Client: My target is a guanylate kinase from the Terrabacteria group: MSIGRVVVLTGPSGVGKGTLLKAILSQHPEAFLSISATTRSPRPGEVDGQHYYFLSREEFQTKIAEQEFLEWAEFAGNLYGTPRSPVIEQVNLGRTVILEIELEGARQVRKTLPSARQVMLLPPSVEELERRIRERATEDEAAIARRLLQAQTEIGAAKEFDRCVINDQLDTAITALEAAIFS

My starting design is a 71-residue minibinder: QKYYMDEEILKKLLRVAQLGERQGADEEALEEAVDALFQMTPEEARAYLKRKAEEDPDNEGLYNAFLKVLQ

Predicted starting complex, target first:
């Protein structure tokens, strides 16, 4: 049995990252989406070990001190992170473990697991994105400014990543993302 | 086109939004808040977020996360 690998996937919200990832996971039984840990209480329908590992704040902080998180952050009064041990267990089973995390989490993983391949899903260039938004004439200037600043920030960080995939056309993006993850 | 607050602060607000989205925050509340904040001075944004926390308590954590950036 071959040893698996870890792939960090970072990309913009709302541009179809979930759709792309769902398609890839359905076609690749060797792929495994990592399960995050959190200190928040489960919502109705959430299952420990499936949606999140639900920890007390004390348990989470102990794991931070023991360096048992590949990355972690605080949001809305709760802690969230990617536990190291479950990821390594899946790697040892030969799986490609995908960490779907934001840019600051990816930067942490660069330090805590430098062997992980880092893939960035990017919008079109800032110029192309601006042209498309303005051609539709449906957005106010504040919304345009938000989208452009977000894109600029992501493109500016692209050099930190091992692979970049432009999410322009769905079919092409799926194929490119598969290659970035598995090749 | 001018922002109503410092660009570096706006980048931090976008980072909070990215974290919220990853953690399953209410996407409509999150998007509405971020779009509104891009049209506001820091003082206006703080007042807006405090009001939203009262009006929409189910998303209080989200609004407080944005408030932390502005303080």
């Amino acid at each position: 049995m071959s040893i698996g690998r870890v792939v960090v996937l970072t990309g913009p919200s709302g541009v179809g990252k979930g759709t792309l990832l769902k398609a890839i996971l359905s076609q690749h039984p060797e792929a495994f989406l990592s399960i995050s840990a959190t200190t928040r209480s489960p919502r109705p329908g959430e299952v420990d070990g499936q949606h999140y590992y639900f920890l007390s704040r004390e348990e989470f902080q102990t794991k931070i001190a023991e360096q048992e998180f590949l990355e972690w952050a605080e949001f809305a009064g709760n802690l969230y992170g990617t536990p190291r041990s479950p990821v390594i267990e899946q790697v040892n089973l030969g799986r490609t473990v995908i960490l779907e995390i934001e840019l600051e989490g990816a930067r942490q993983v660069r330090k805590t697991l430098p062997s992980a391949r880092q893939v960035m899903l990017l919008p079109p260039s800032v110029e192309e994105l601006e042209r498309r938004i303005r051609e539709r004439a449906t957005e106010d200037e504040a919304a345009i400014a938000r989208r452009l600043l977000q894109a600029q920030t992501e493109i500016g960080a692209a050099k930190e990543f091992d692979r970049c995939v432009i999410n322009d056309q769905l079919d092409t993006a799926i194929t490119a993302l598969e290659a970035a993850i598995f090749s | 086109q001018k922002y109503y607050m410092d660009e570096e602060i706006l980048k931090k607000l976008l980072r909070v939004a990215q974290l919220g989205e990853r953690q399953g925050a209410d996407e409509e509340a999150l998007e509405e808040a971020v779009d509104a904040l891009f049209q506001m001075t820091p003082e206006e944004a703080r007042a807006y977020l405090k009001r939203k926390a009262e009006e929409d308590p189910d998303n209080e954590g989200l609004y407080n996360a944005f408030l932390k950036v502005l303080q």

Where does it sit?

Consultant: The binder's first two helices meet a target helix bearing R146, L149 and Q150. Its first helix also reaches the target's F75, Y80 and acidic E102, while its fourth lies by E74 and F75. All structures and binding effects here are model predictions, not experimental findings.

Client: What happens in the round with Y3W+E21L?

Consultant: Predicted binding is reduced, so the starting design stays. W3 rests on target A145 as tyrosine did, but L21 only grazes target S13. The binder also loses Q23's hydrogen bond to target Y52 and E31's salt bridge to target R146.

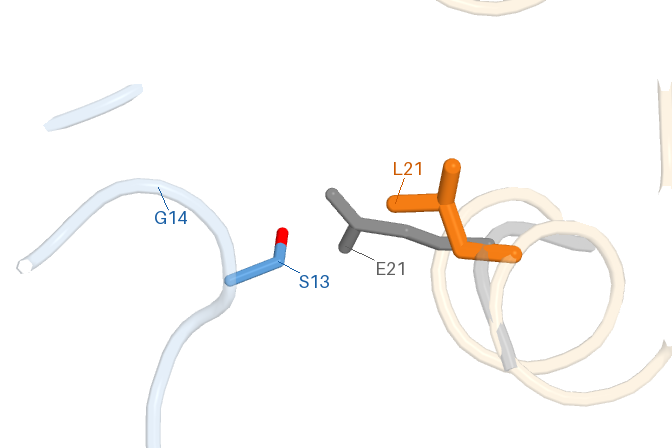
E21L beside target S13 and G14, with the old side chain gray, the new one orange and target residues blue. Here and below, any dashes link polar atoms that lie close in one sampled model; only those that persist from model to model count as bonds in the text.

Client: And Y3L+L14D?

Consultant: It is expected to be a weaker binder. L3 lets go of target A145. L14 lay against target R146, L149 and Q150; aspartate instead hydrogen-bonds to S13 and sits near the like-charged E154. Despite new contacts elsewhere, the binder's E7 and K11 leave target L149.

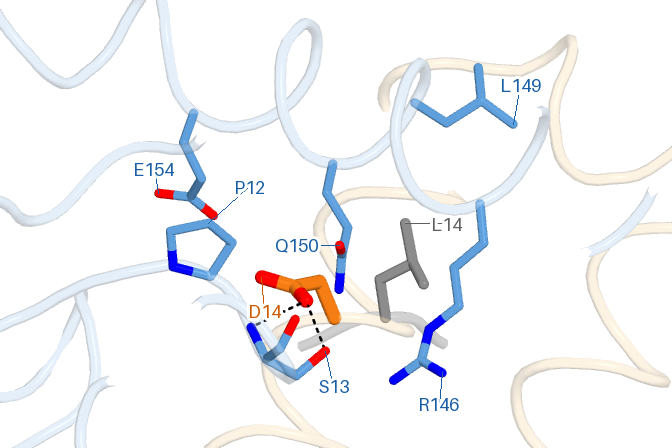
L14D with target S13, R146, L149, Q150 and E154.

Client: What about L10F+K68E?

Consultant: That is far inferior by the score, and the variant cannot be placed reliably. L10 only brushed target L149, while K68 formed a salt bridge with target E74. Charge reversal could repel E74, or the ring could crowd the interface.

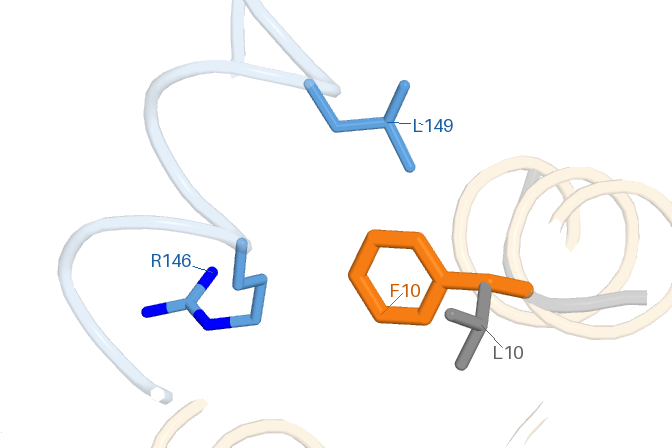
L10F near target R146 and L149.

Client: How does E21Y+V34I fare?

Consultant: Predicted binding is improved, making this the best design so far. In the binder's first helix, Y21 covers target G14 as well as S13, which glutamate already touched. I34, in the second, keeps valine's contact with target R146. Broader coverage may help, though neither swap is isolated.

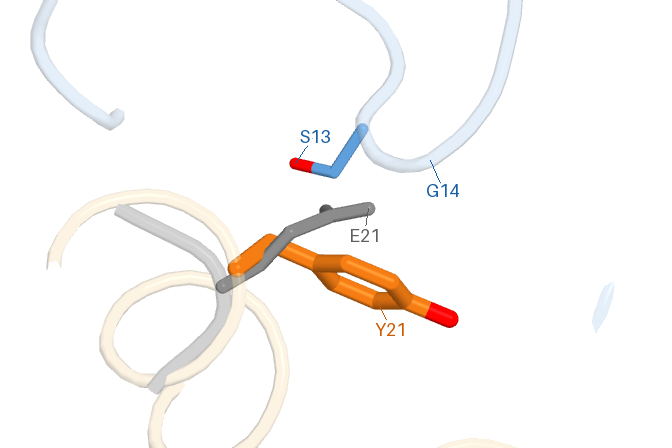
E21Y beside target S13 and G14.

Client: Building on that, L19I+R22A?

Consultant: Expect a much weaker binder. I19 retains target F75 and E102 but loses A73. Alanine gives up R22's salt bridges to target E71 and E102, its hydrogen bond to S36 and its contact with I101. Either loss could contribute.

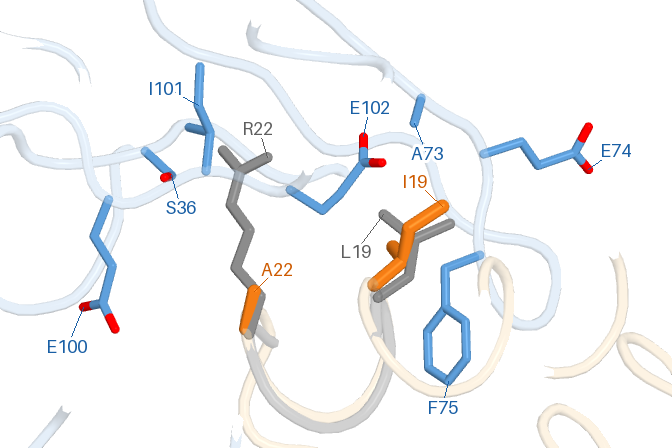
L19I+R22A among target S36, A73, F75, I101 and E102.

Client: What does L14E+G20A do?

Consultant: Predicted binding is sharply reduced. E14 gains a salt bridge to target R146 and a hydrogen bond to Q150, but leaves L149. A20 leans on target F75, which glycine hardly reached, while the binder's A25 loses that ring. The polar gains may not repay the lost nonpolar contact.

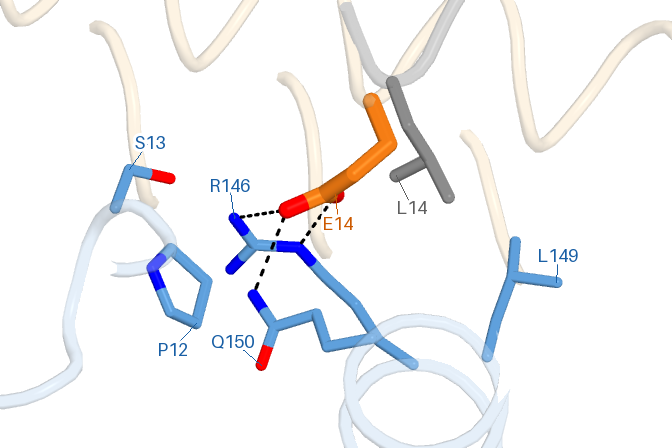
L14E with target R146, L149 and Q150.

Client: And L19T+F38D?

Consultant: By the score it is far inferior, with no trustworthy bound arrangement. L19 nestled against target A73, F75 and E102, and F38 against A142, A145, R146 and L149. Smaller, polar replacements probably suit these largely nonpolar contacts poorly.

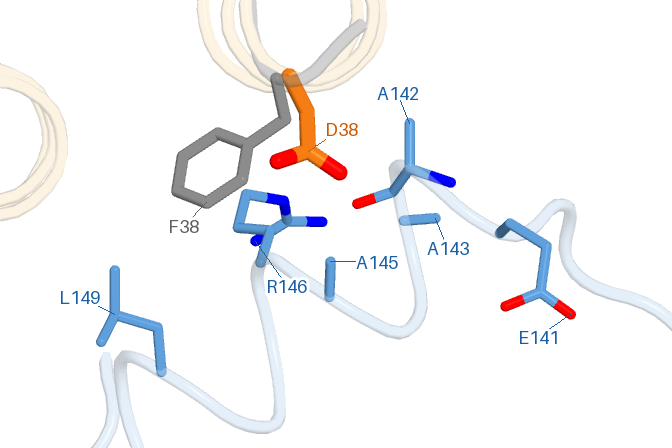
F38D, with the variant laid onto the earlier design's pose, near target A142, A145, R146 and L149.

Client: How about L14F+L19F?

Consultant: This is expected to be a much weaker binder. Both rings keep the leucines' partners, and F19 adds target Y80. However, the binder's V16 leaves target F75, R22 loses target S36, and K68 loses its salt bridge. The extra bulk may displace neighbouring contacts.

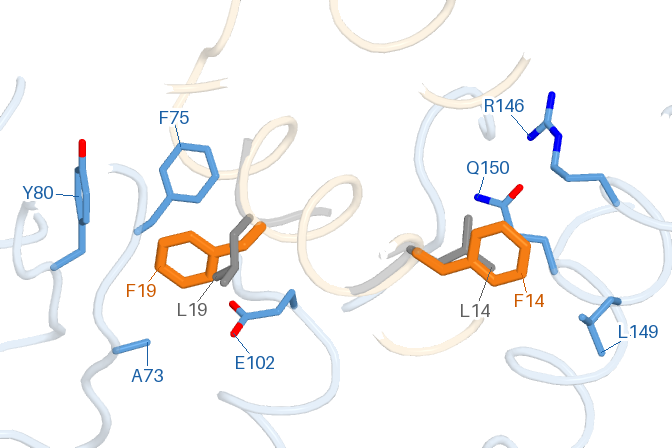
L14F+L19F with target A73, F75, Y80, E102, R146, L149 and Q150.

Client: What comes of Y21F+R22V?

Consultant: Predicted binding is essentially unchanged, and the best design so far stays. F21 keeps target S13 but not G14. V22 surrenders arginine's salt bridges and merely skims target Y52, E100 and E102. The contacts don't explain the tie, but it cautions against blaming R22A alone for the earlier drop.

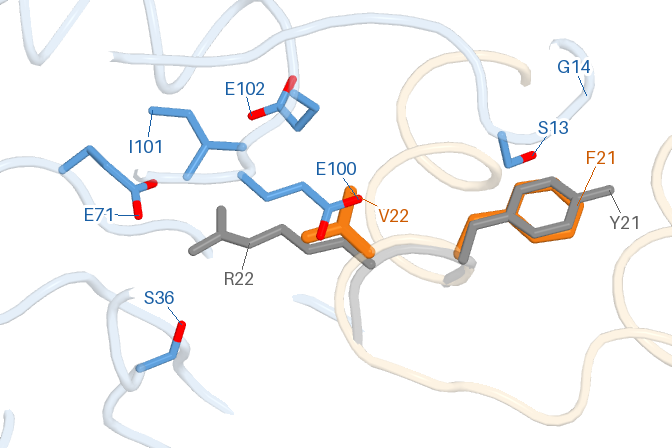
Y21F+R22V near target S13, G14, E71 and E102.

Client: And K11L+K68H?

Consultant: It comes out inferior by the score. L11 touches target L149 as lysine did, whereas the shorter, mostly uncharged H68 loses the salt bridge to target E74. That loss is a plausible cause.

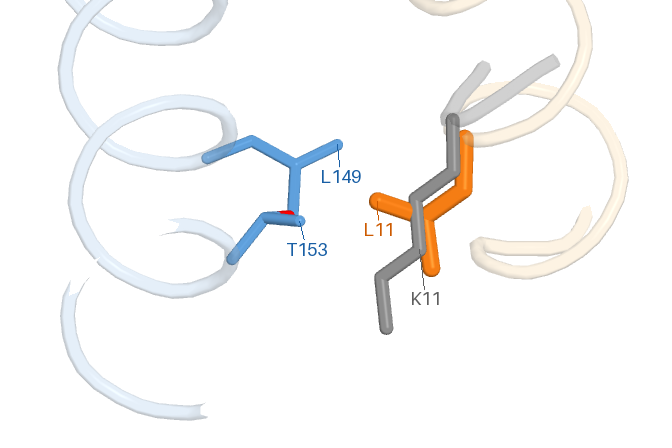
K11L beside target L149 and T153.

Client: What about L14Q+F38M?

Consultant: Predicted binding is greatly reduced. Q14 stays by target L149 and Q150 and hydrogen-bonds to that helix's backbone. M38 keeps target A145 and R146 but loses A142 and L149, and the binder's K68 salt bridge disappears. Thinner nonpolar coverage of the helix may be responsible.

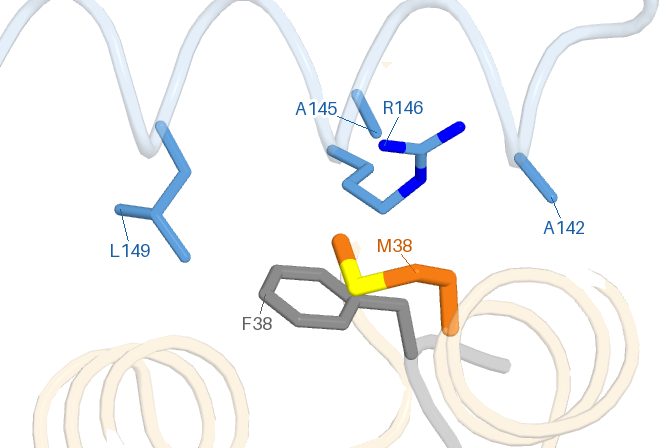
F38M with target A142, A145, R146 and L149.

Client: And A25V alone?

Consultant: A weaker binder is expected. This binder loop residue still meets target F75, but the binder's Q23, D35 and F38 lose target Y52, A143 and A142, respectively. Valine's branched side chain may nudge the binder out of position.

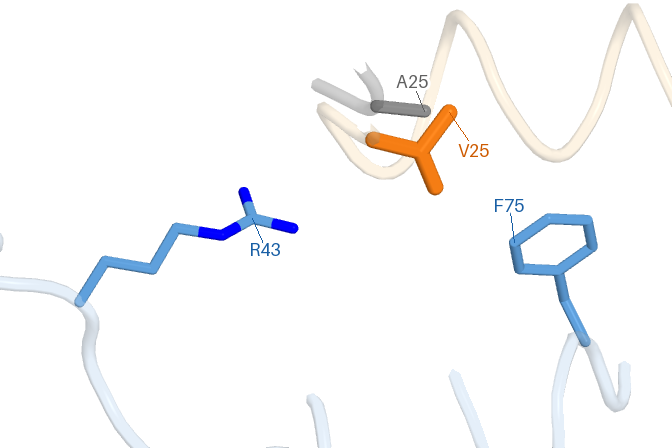
A25V near target R43 and F75.

Client: How does R15Y+Q23M do?

Consultant: It is superior by the score and becomes the best design so far. Y15 keeps arginine's contact with target E104 and adds E102. M23 drops the hydrogen bond to target Y52 but stays against F75 and Y80, whose rings plausibly suit a nonpolar neighbour. Either swap could supply the gain.

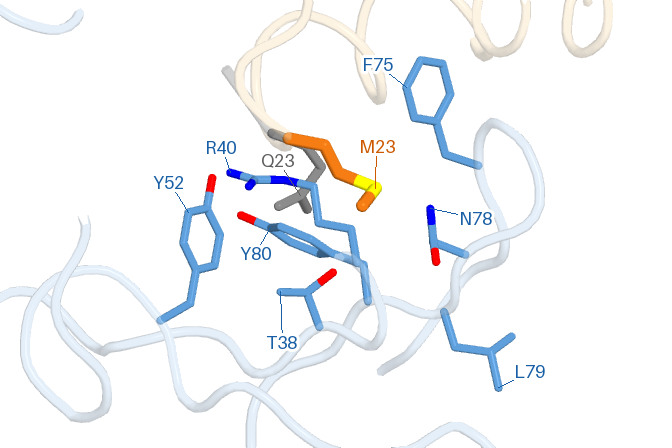
Q23M among target Y52, F75 and Y80.

Client: From there, L14I+A17K?

Consultant: Predicted binding is reduced. I14 touches the same target residues as leucine. A17 had no lasting contact, and lysine puts a positive charge near target R146. Repulsion is a reasonable suspect, though isoleucine's shape may also matter.

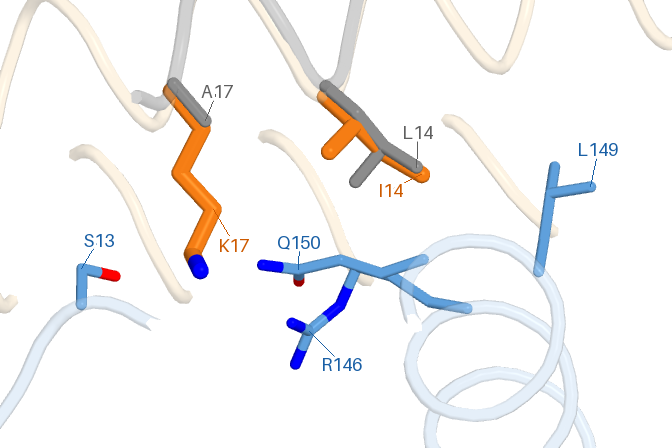
L14I+A17K near target S13, R146, L149 and Q150.

Client: What does M23Y give?

Consultant: It is expected to be a stronger binder and is carried forward. Tyrosine keeps target Y80 and exchanges F75 for Y52. This swap stands alone, so the gain is its own, probably because its ring fits well against the target's tyrosines.

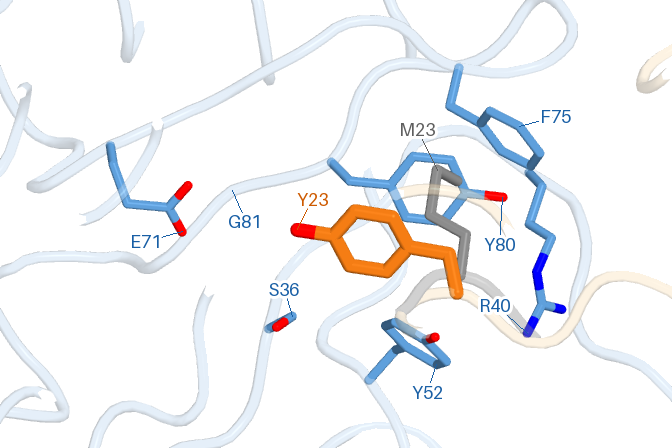
M23Y with target Y52, F75 and Y80.

Client: Which design is best overall?

Consultant: The one carrying R15Y+E21Y+Q23Y+V34I relative to the start. Its predicted binding is greatly improved, and its modelled interface is confident: QKYYMDEEILKKLLYVAQLGYRYGADEEALEEAIDALFQMTPEEARAYLKRKAEEDPDNEGLYNAFLKVLQ

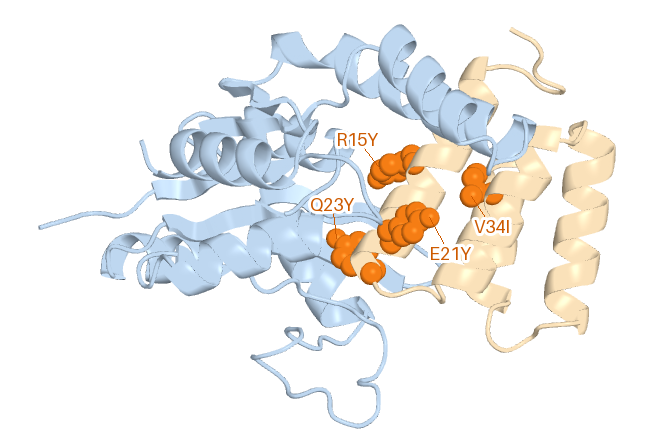
The whole final complex, with the target pale blue, the binder pale orange and side chains differing from the start as orange spheres.

Client: So what does this target want from a binder?

Consultant: The predictions favor nonpolar contact in two areas: binder L14 and F38 against the target helix around R146 and L149, and binder L19 against target A73 and F75. Every variant changing those positions fares worse, although each carries a second swap.

They also favor tyrosine at binder position 23, beside target Y52 and Y80, and a small alanine at 25. Y15, Y21 and I34 are supported only as members of pairs. Keep binder K68 opposite target E74; R22 pairs with target E71 and E102 but appears replaceable, at least by valine alongside Y21F.

The predictions argue against polar replacements at 14, 19 and 38, extra bulk at 14 and 19 together or at 25, and probably positive charge at 17. New hydrogen bonds or salt bridges alone do not ensure better predicted binding.